A tryptophan, paired with a histidine in a surface loop, marks one end of this site on an Aspergillus epoxide hydrolase. Beside it run a largely hydrophobic strand and a helix with both nonpolar and charged side chains. The binder is an 88-residue minibinder. All structures and outcomes here come from prediction, and real binding may differ.

Target sequence: MSLPPGPLHEFLRGYFHLKSGSCARNYPRPLKSWTADELLQLPFYYIMPLEATMPEAIALDMKNEPENAQQLSQAWLPDSDLDVYVAEYGRTGFQGGLNWYRVRTAADGRFTRDFDTFAGKKIEVPCAFVSGKMDWGIYQEPGALEKMVNGEVCSDFRFLRLIDGVGHWAPQESPDEVANAILRLVRSLE

Starting binder: GRIFLFFFQLLIAVKKVSDNKFEVAVAFGSDFFFDDDDDDDDDDDDDSDFIVVVFDFDDDDGSDDRDDFFDDMKKFLKDFFRGRMFFI

Co-folded model of the target and the binder:
């Protein structure tokens, strides 16, 4: 087995696990409003105490997990993949990870004008929305998921796919289901 | 103040360019929603929240097997997503 992981590896393992479908305590529901009582349903690190850093919040919440929690996410995030993220995050920090994505995306396909409208304009090409069913992001703003599927975002909305047992990291947690959803949309245009 | 975390919901948009060519855009995050945005500092936005992948069967090797085309597309998408979890 590998050597004991360093602090960054441990932090990222917990961070990925707690937001994923591998975390059994992760059972989001639509918030009714942004009142204090409703916001208490969000995971602890989601609304971090002013006196805690993100690594501290994650470490505290990981104490609530069973002993095998770190093994559960190995199925979709083996240590070999996580080590790549540790190296990139350690070199560039969180913003560096975001910039890495943006630079590679910008190089590959900026000329398609239909897609430039994602930045707040109504999208007029066929669309589908895919998310893990256990992703708080689709529930944490009242009414937001309804707006996604009701034609306010896309004039040609085809389907919603909520993937059972999958959390925030759907492309990593279930690449087959995400790829299948993309193929479903593509094949519908044949 | 609003608490806003970046999430990996995917908005998928597809343009059929021809029978053998598709442009697939995948957008990540929560910028899809029409909310009142009071903070608009950075309008020259180098940080695209989407990628575009072009699938083109036509550079044409003489193969007409549609199922192979879609199988290749699926394999590419799976490998692409596995290698692209650098953004958090």
């Amino acid at each position: 087995m590998s050597l004991p992981p360093g602090p960054l590896h441990e932090f990222l393992r917990g961070y990925f696990h707690l937001k994923s479908g591998s975390c059994a305590r992760n059972y989001p529901r639509p918030l009714k409003s942004w009142t204090a009582d409703e916001l208490l349903q969000l995971p602890f690190y989601y609304i971090m105490p002013l006196e805690a850093t993100m690594p501290e919040a994650i470490a505290l919440d990981m104490k609530n997990e069973p002993e095998n929690a770190q093994q559960l996410s190995q199925a979709w995030l083996p240590d070999s993949d996580l080590d790549v993220y540790v190296a990139e995050y350690g070199r560039t920090g969180f913003q560096g990870g975001l910039n890495w994505y943006r630079v590679r995306t910008a190089a590959d396909g900026r000329f398609t004008r239909d897609f430039d409208t994602f930045a707040g304009k109504k999208i007029e090409v066929p669309c589908a929305f895919v998310s893990g069913k256990m992703d708080w992001g689709i529930y944490q703003e009242p009414g937001a998921l309804e707006k996604m599927v009701n034609g306010e975002v896309c004039s040609d909305f085809r389907f919603l796919r909520l993937i059972d047992g999958v959390g925030h990291w759907a492309p990593q947690e279930s690449p087959d289901e995400v790829a299948n959803a993309i193929l479903r949309l593509v094949r519908s245009l044949e | 103040g609003r608490i806003f975390l970046f999430f990996f919901q995917l908005l998928i948009a597809v343009k059929k360019v021809s029978d053998n060519k598709f442009e697939v855009a995948v957008a990540f995050g929560s910028d899809f929603f029409f909310d009142d945005d009071d903070d608009d500092d950075d309008d020259d936005d180098d940080d695209s929240d989407f990628i575009v992948v072009v699938f083109d069967f036509d550079d044409d090797d003489g193969s007409d097997d549609r199922d192979d085309f879609f199988d290749d597309m699926k394999k590419f998408l799976k490998d692409f997503f596995r290698g692209r979890m650098f953004f958090i």

The binder's first strand pairs with the target's backbone at P126, A128 and V130, while its helix lies along the target from P175 to E190. Each variant adds binder mutations to the best design so far, the parent sequence, and is compared with it.

## Variant 1

I12→M/A13→V/K16→N, all in the first strand, is predicted to weaken binding. M12 and V13 touch more of the target, including F159 and F111, but N16 loses lysine's hydrogen bond to the target's L189 backbone, and the binder shifts. The larger side chains may fit less comfortably, or the lost bond may outweigh them.

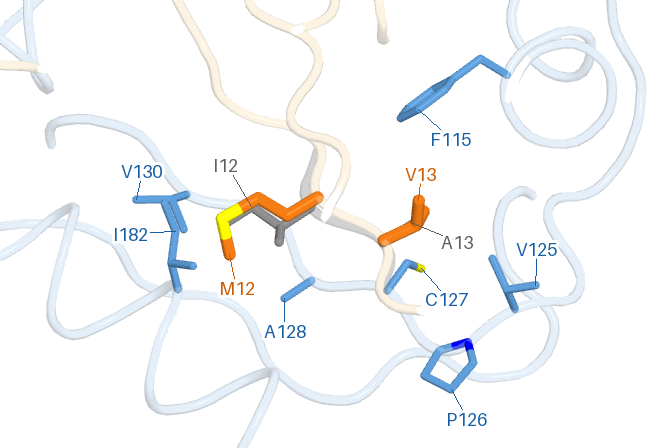
I12→M and A13→V near target F115, V130 and I182, with old side chains gray, new ones orange and target residues blue. Here and below, any dashes link polar atoms that lie close in one sampled model; the description keeps to bonds found in a majority of the models.

## Variant 2

With I3→L/R82→K/I88→V, predicted affinity is essentially unchanged. Loop positions 3 and 88 have no lasting target contact before or after. On the helix, K82 keeps the charge but loses the salt bridge to target D81, suggesting that this pairing is dispensable.

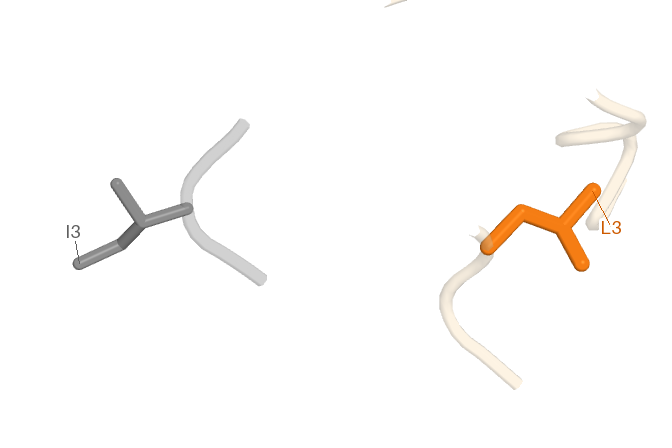
I3→L, with the old binder overlaid on the new pose and no target residue near enough to show.

## Variant 3

The loop mutations Q9→G/D37→Y/D46→E are predicted to strengthen binding, and this becomes the parent sequence. Q9 lay against target F129, S131, G137 and I138, whereas glycine only grazes the surface. The binder shifts, bringing its L5 onto target W34 and Q140 and giving its F6 a backbone hydrogen bond to Q140. Y37 and E46 make no stable contact, so glycine may be letting the loop settle, though its effect is not isolated.

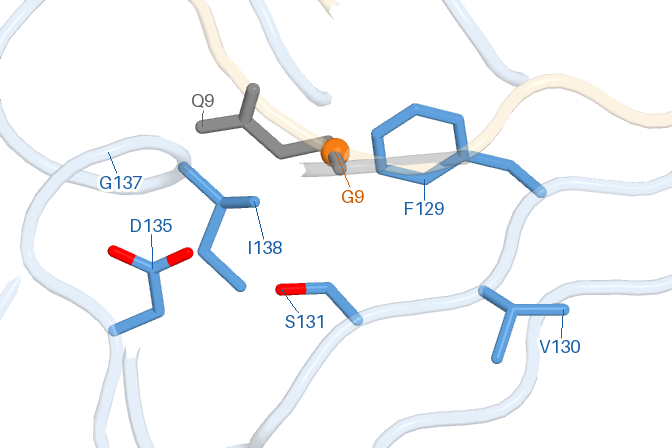
Q9→G beside target F129, S131, G137 and I138.

## Variant 4

F7→Y/A27→K/F87→Y leaves computed binding about level. Loop residue F7 covered target F129, I138, A144, L145 and M148, a greasy patch that tyrosine leaves. In the terminal loop, Y87 retains only Y15 from a cluster of target aromatics, and strand position 27 stays clear. The contacts do not explain why these losses cost so little.

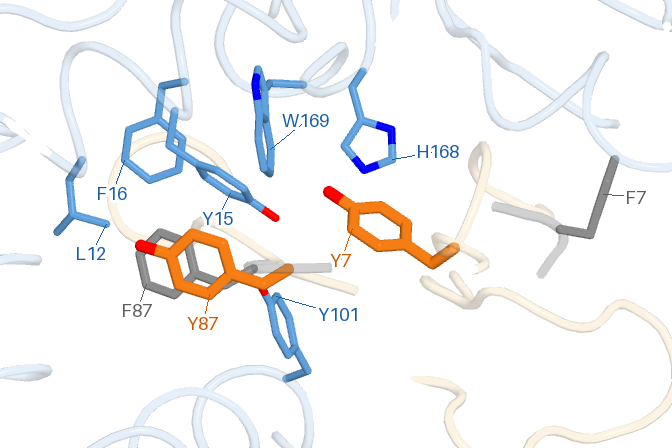
F7→Y and F87→Y, old binder overlaid on the new pose, with target Y15, F16, Y101 and W169.

## Variant 5

Computed binding goes down sharply with V14→H/F81→M/I88→W. Strand residue 14 keeps its backbone pairing but now presses a polar ring against target L185, V186 and L189, probably a poor match. On the helix, M81 loses phenylalanine's contacts with target I182 and Q172. W88 trades a hydrogen bond to target K19 for packing near W100, and the pose shifts.

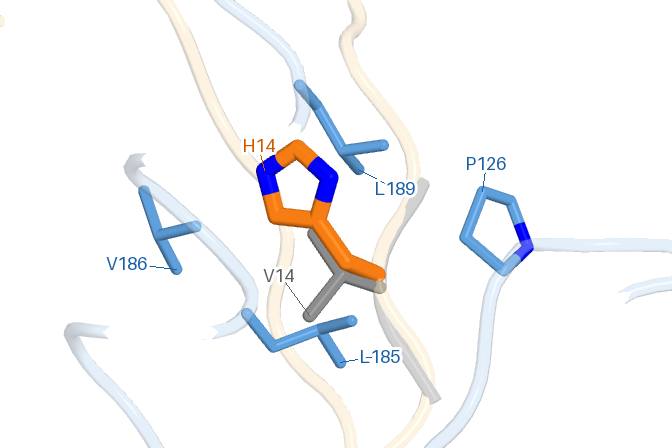
V14→H against target P126, L185, V186 and L189.

## Variant 6

F6→Q/F34→N/K74→I is expected to be a weaker binder. In the loops, Q6 preserves the backbone bond to target Q140, and position 34 remains marginal. The clearest change is on the helix: isoleucine still touches target L183 but cannot reproduce lysine's salt bridge to D176 or hydrogen bond to N180.

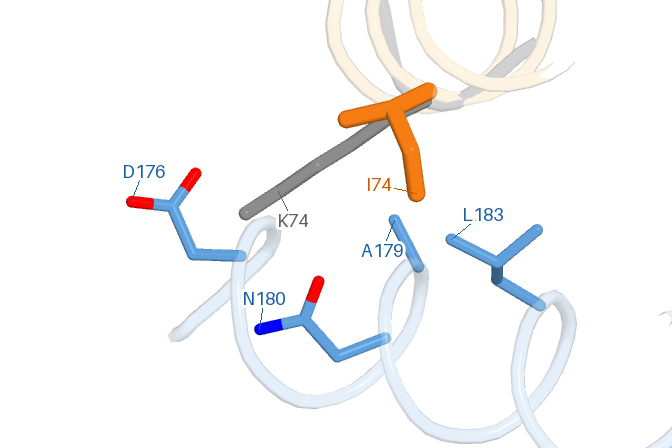
K74→I among target D176, A179, N180 and L183.

## Variant 7

For I12→Y/F50→S/M85→Q, predicted affinity decreases steeply. Y12 keeps its strand pairing but loses target L185, and may be too bulky as the binder shifts. S50, in the third strand, gives up target F118. Loop residue Q85 keeps only W169 from methionine's largely aromatic surroundings on the target. Each mutation sheds nonpolar packing, so the blame cannot be divided.

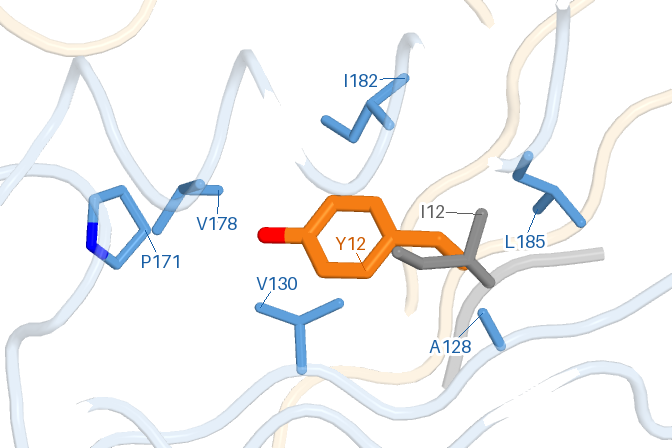
I12→Y near target A128, V130, I182 and L185.

## Variant 8

F8→L/K78→W/F87→P is predicted to bind more weakly. Loop residue 8 loses its backbone bond to target G137 and its packing on H168, while neighbouring binder F7 leaves target F129 and I138. On the helix, W78 replaces a salt bridge to target D176 with a neutral hydrogen bond. P87 keeps only Y101 of its aromatic target partners. Any of these losses could contribute.

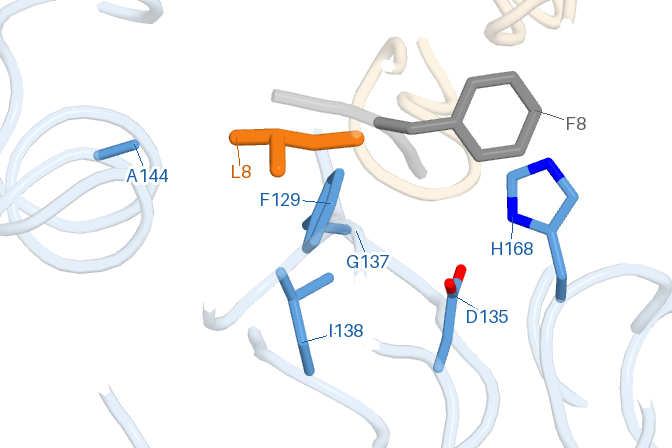
F8→L among target F129, G137, I138 and H168.

## Variant 9

Predicted affinity decreases with K16→L/K74→R/I88→Y. L16 cannot hydrogen bond to the target's L189 backbone. R74 still bonds to target N180, but loses D176 and sits near the like-charged R187, so conserving charge does not conserve the pairing. Y88 gains hydrogen bonds to target H168 and A170, apparently too little to compensate.

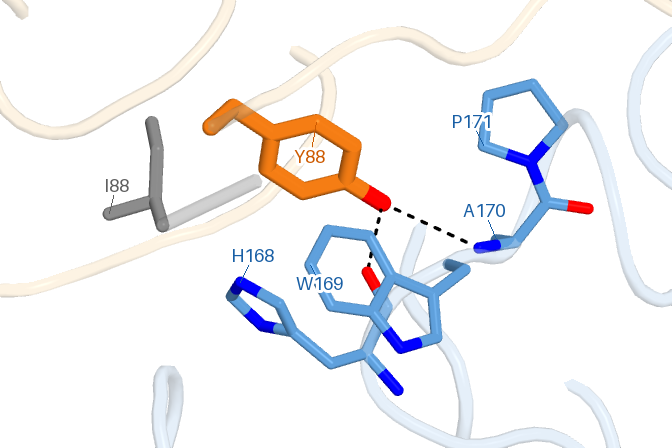
I88→Y, old binder overlaid on the new pose, beside target H168, W169, A170 and P171.

## Variant 10

F7→M/F76→Y/F86→L makes little difference to predicted binding. Flexible, nonpolar methionine covers the same target patch as F7, from F129 to M148. Helix position 76 stays off the interface. Loop residue L86 gives up packing on target Y101 without apparent cost.

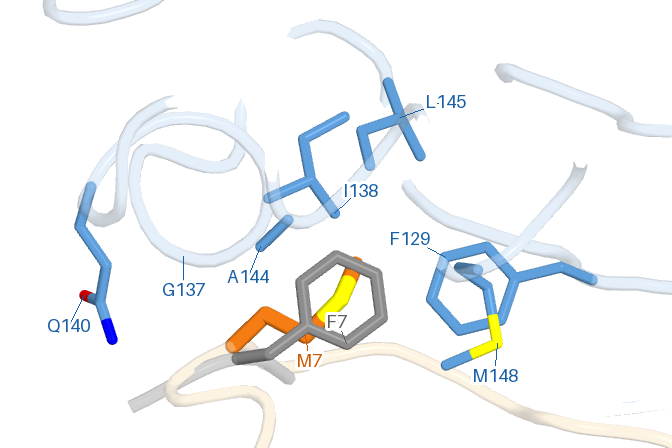
F7→M against target F129, I138, A144, L145 and M148.

## Variant 11

F8→L/D67→G/R82→T is predicted to weaken binding. L8 again loses the backbone bond to target G137, although variant 4 tolerated that loss. On the helix, G67 and T82 give up salt bridges to target R187 and D81, and binder K74 loses D176. The combined losses may be responsible, and glycine could also loosen the helix.

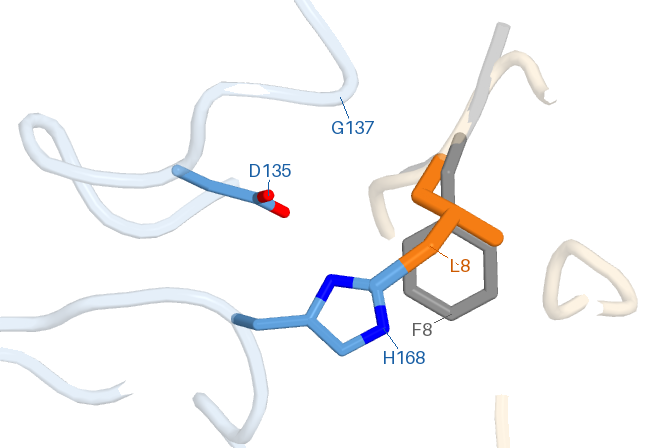
F8→L near target D135, G137 and H168.

## Variant 12

With D49→G/L77→F/F86→P, computed binding goes up, making this the new parent sequence. Loop residue G49 drops a salt bridge to target R102, and helix residue F77 keeps target I182 but leaves A179. P86 holds target Y101 and adds W169, while binder F87 now reaches target F11. Proline may stiffen the terminal loop in a shape that suits these aromatic rings, though no mutation can be credited alone.

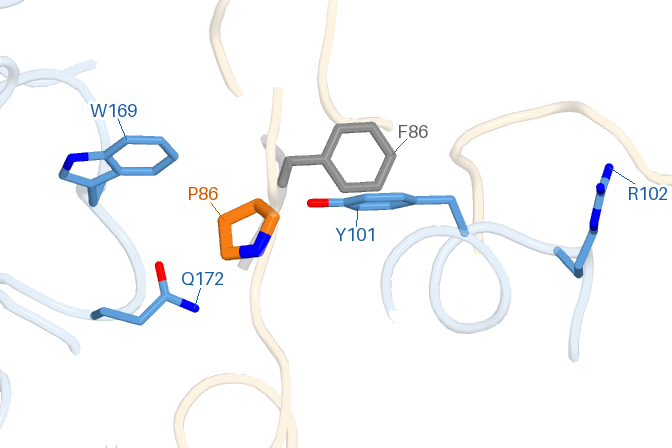
F86→P near target Y101, R102, W169 and Q172.

## Variant 13

K78→V/F81→L/F87→L is expected to be a weaker binder. V78 loses the salt bridge to target D176, and the smaller L81 no longer reaches I182. L87 leaves target F11, L12, Y15 and F94 for F16 and Y89 as the binder shifts. Hydrophobicity alone seems insufficient here, with size and charge probably mattering too.

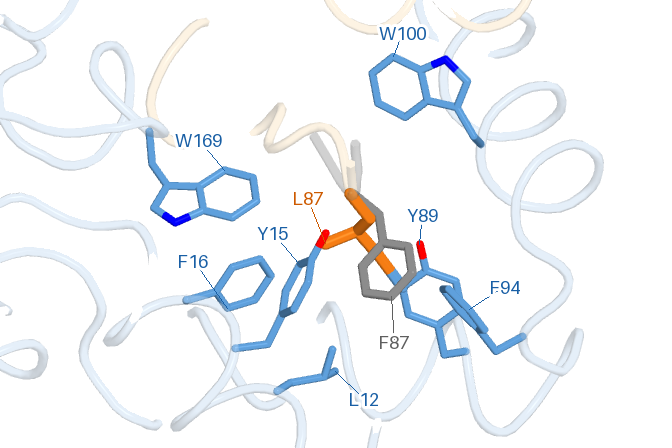
F87→L among target L12, Y15, F16, Y89 and F94.

## Variant 14

R2→H/F22→D/F70→G is predicted to bind far more weakly. Loop position 2 stays away from the target. F22, in the second strand, lay on target V186, which aspartate abandons. Helix residue F70 rested on target R187 and E190, and glycine leaves them largely uncovered. Losing both rings probably undermines this end of the interface, and perhaps the binder's own fold.

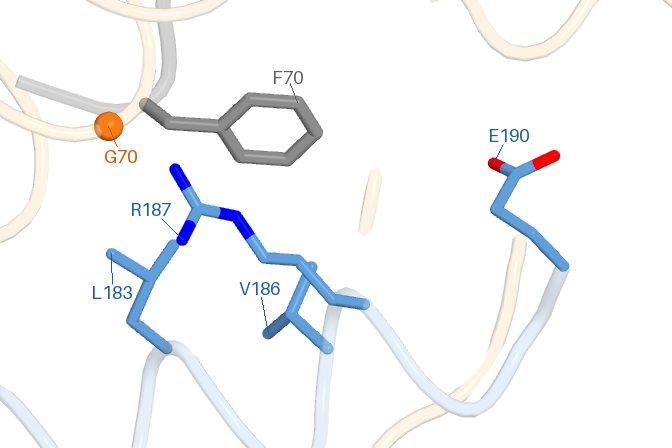
F70→G opposite target L183, V186, R187 and E190.

## Variant 15

Predicted affinity holds roughly steady with F7→T/L11→E/F28→Y. T7 leaves the hydrophobic patch entirely, and strand residue E11 exchanges target I123 and C154 for F129. In the second strand, Y28 moves from target Y101 to W100 and hydrogen bonds to the H168 backbone. This may offset the losses, but variant 4 also suggests that F7's packing is optional.

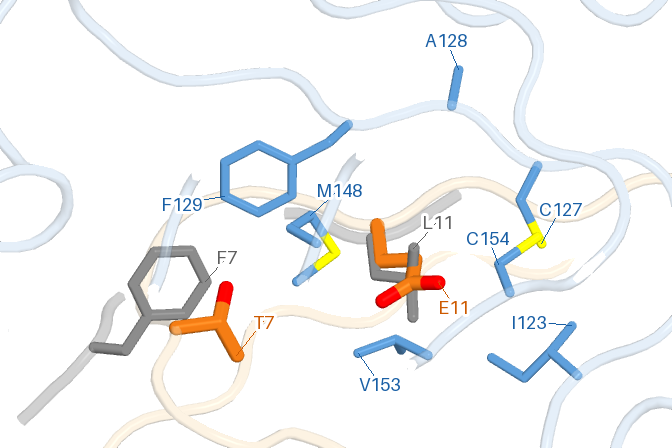
F7→T and L11→E near target I123, F129, M148 and C154.

## Variant 16

D47→E/F50→W/V54→Y has no clear effect on computed binding. Loop position 47 loses only a glancing touch on target R102. In the third strand, W50 moves from target T112 and F115 to I123, while Y54 leaves A106. This edge seems able to rearrange, with a large ring at 50 still finding a nonpolar partner.

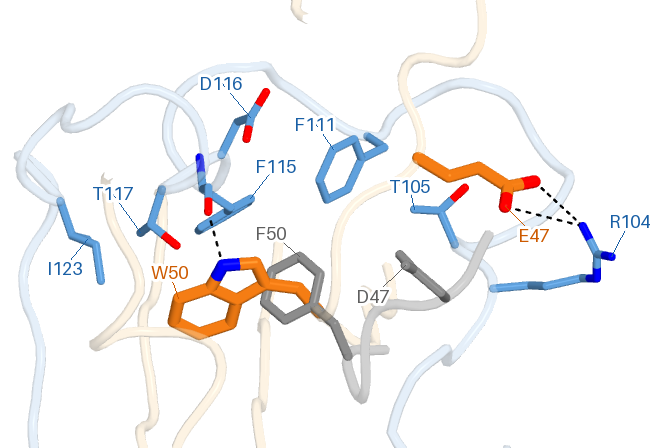
F50→W and D47→E with target R104, F111, F115 and I123.

## Variant 17

The loop mutations F6→Y/D47→N/R84→M leave predicted affinity much the same. Y6 keeps its bond to target Q140, and M84 keeps those to Y85 and Q172 while swapping W100 for P171. These bonds use the binder's backbone, which plausibly explains the tolerance. N47 makes no lasting contact. Binder K74 loses its salt bridge to target D176, so that bridge alone is unlikely to explain variants 6 and 9.

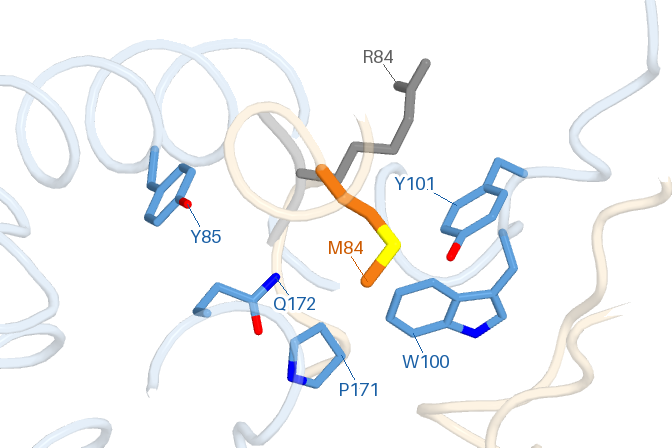
R84→M near target Y85, W100, P171 and Q172.

## Variant 18

Computed binding goes down with G49→W/R82→F/R84→M. W49 adds packing on target Y101 and R102, and M84, tolerated in variant 17, keeps its backbone bonds. F82 sets a nonpolar ring against acidic target D81 in place of a salt bridge. Since lysine at 82 lost that bridge harmlessly, the missing charge or the bulk at 49 is a likelier cause.

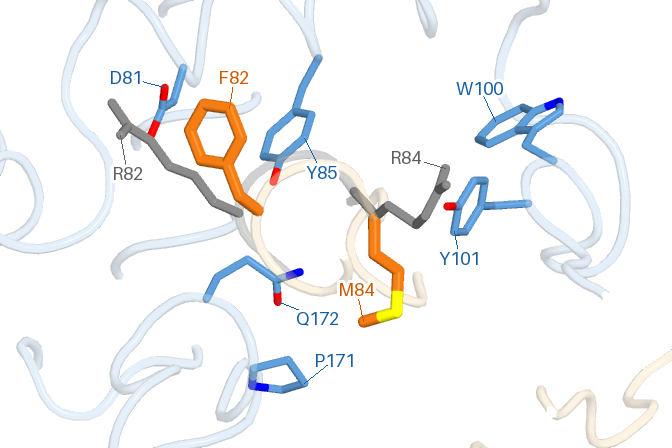
R84→M and R82→F with target D81, Y85, Y101 and Q172.

## What the target wants

The best design is variant 12, carrying Q9→G/D37→Y/D46→E/D49→G/L77→F/F86→P. It is predicted to bind much more tightly than the start, with a confidently modelled interface.

Final binder: GRIFLFFFGLLIAVKKVSDNKFEVAVAFGSDFFFDDYDDDDDDDDEDSGFIVVVFDFDDDDGSDDRDDFFDDMKKFFKDFFRGRMPFI

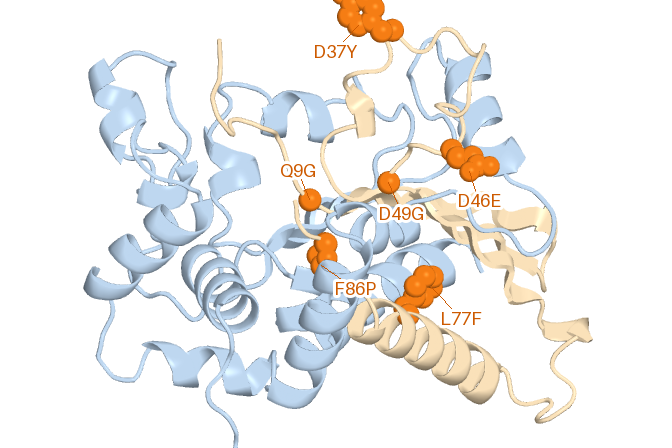
The final complex, with the target pale blue, the binder pale orange and side chains changed from the start as orange spheres.

Because mutations came in groups, preferences at single positions are inferences. The predictions favor a binder strand paired with target P126, A128 and V130, with branched nonpolar side chains at binder 12 and 14 facing target I182, L185, V186 and L189. Binder phenylalanines at 22, 70 and 81 cover the same target helix. Around them, the favored design keeps lysines at binder 16, 74 and 78 for the target's L189 backbone, N180 and D176, aspartate at 67 for target R187, and a positive residue at 82 near target D81.

In the binder's loops, the predictions favor F8 against target H168, a glycine at 9, and M85, P86 and an aromatic ring at 87 among the target's aromatic residues. Binder positions 6, 7, 47 and 84 appear permissive. Avoid polar rings at 12 and 14, small or polar replacements for the phenylalanines at 22, 50 and 70, and nonpolar substitutes for the interface lysines. Extra contacts alone do not raise predicted affinity.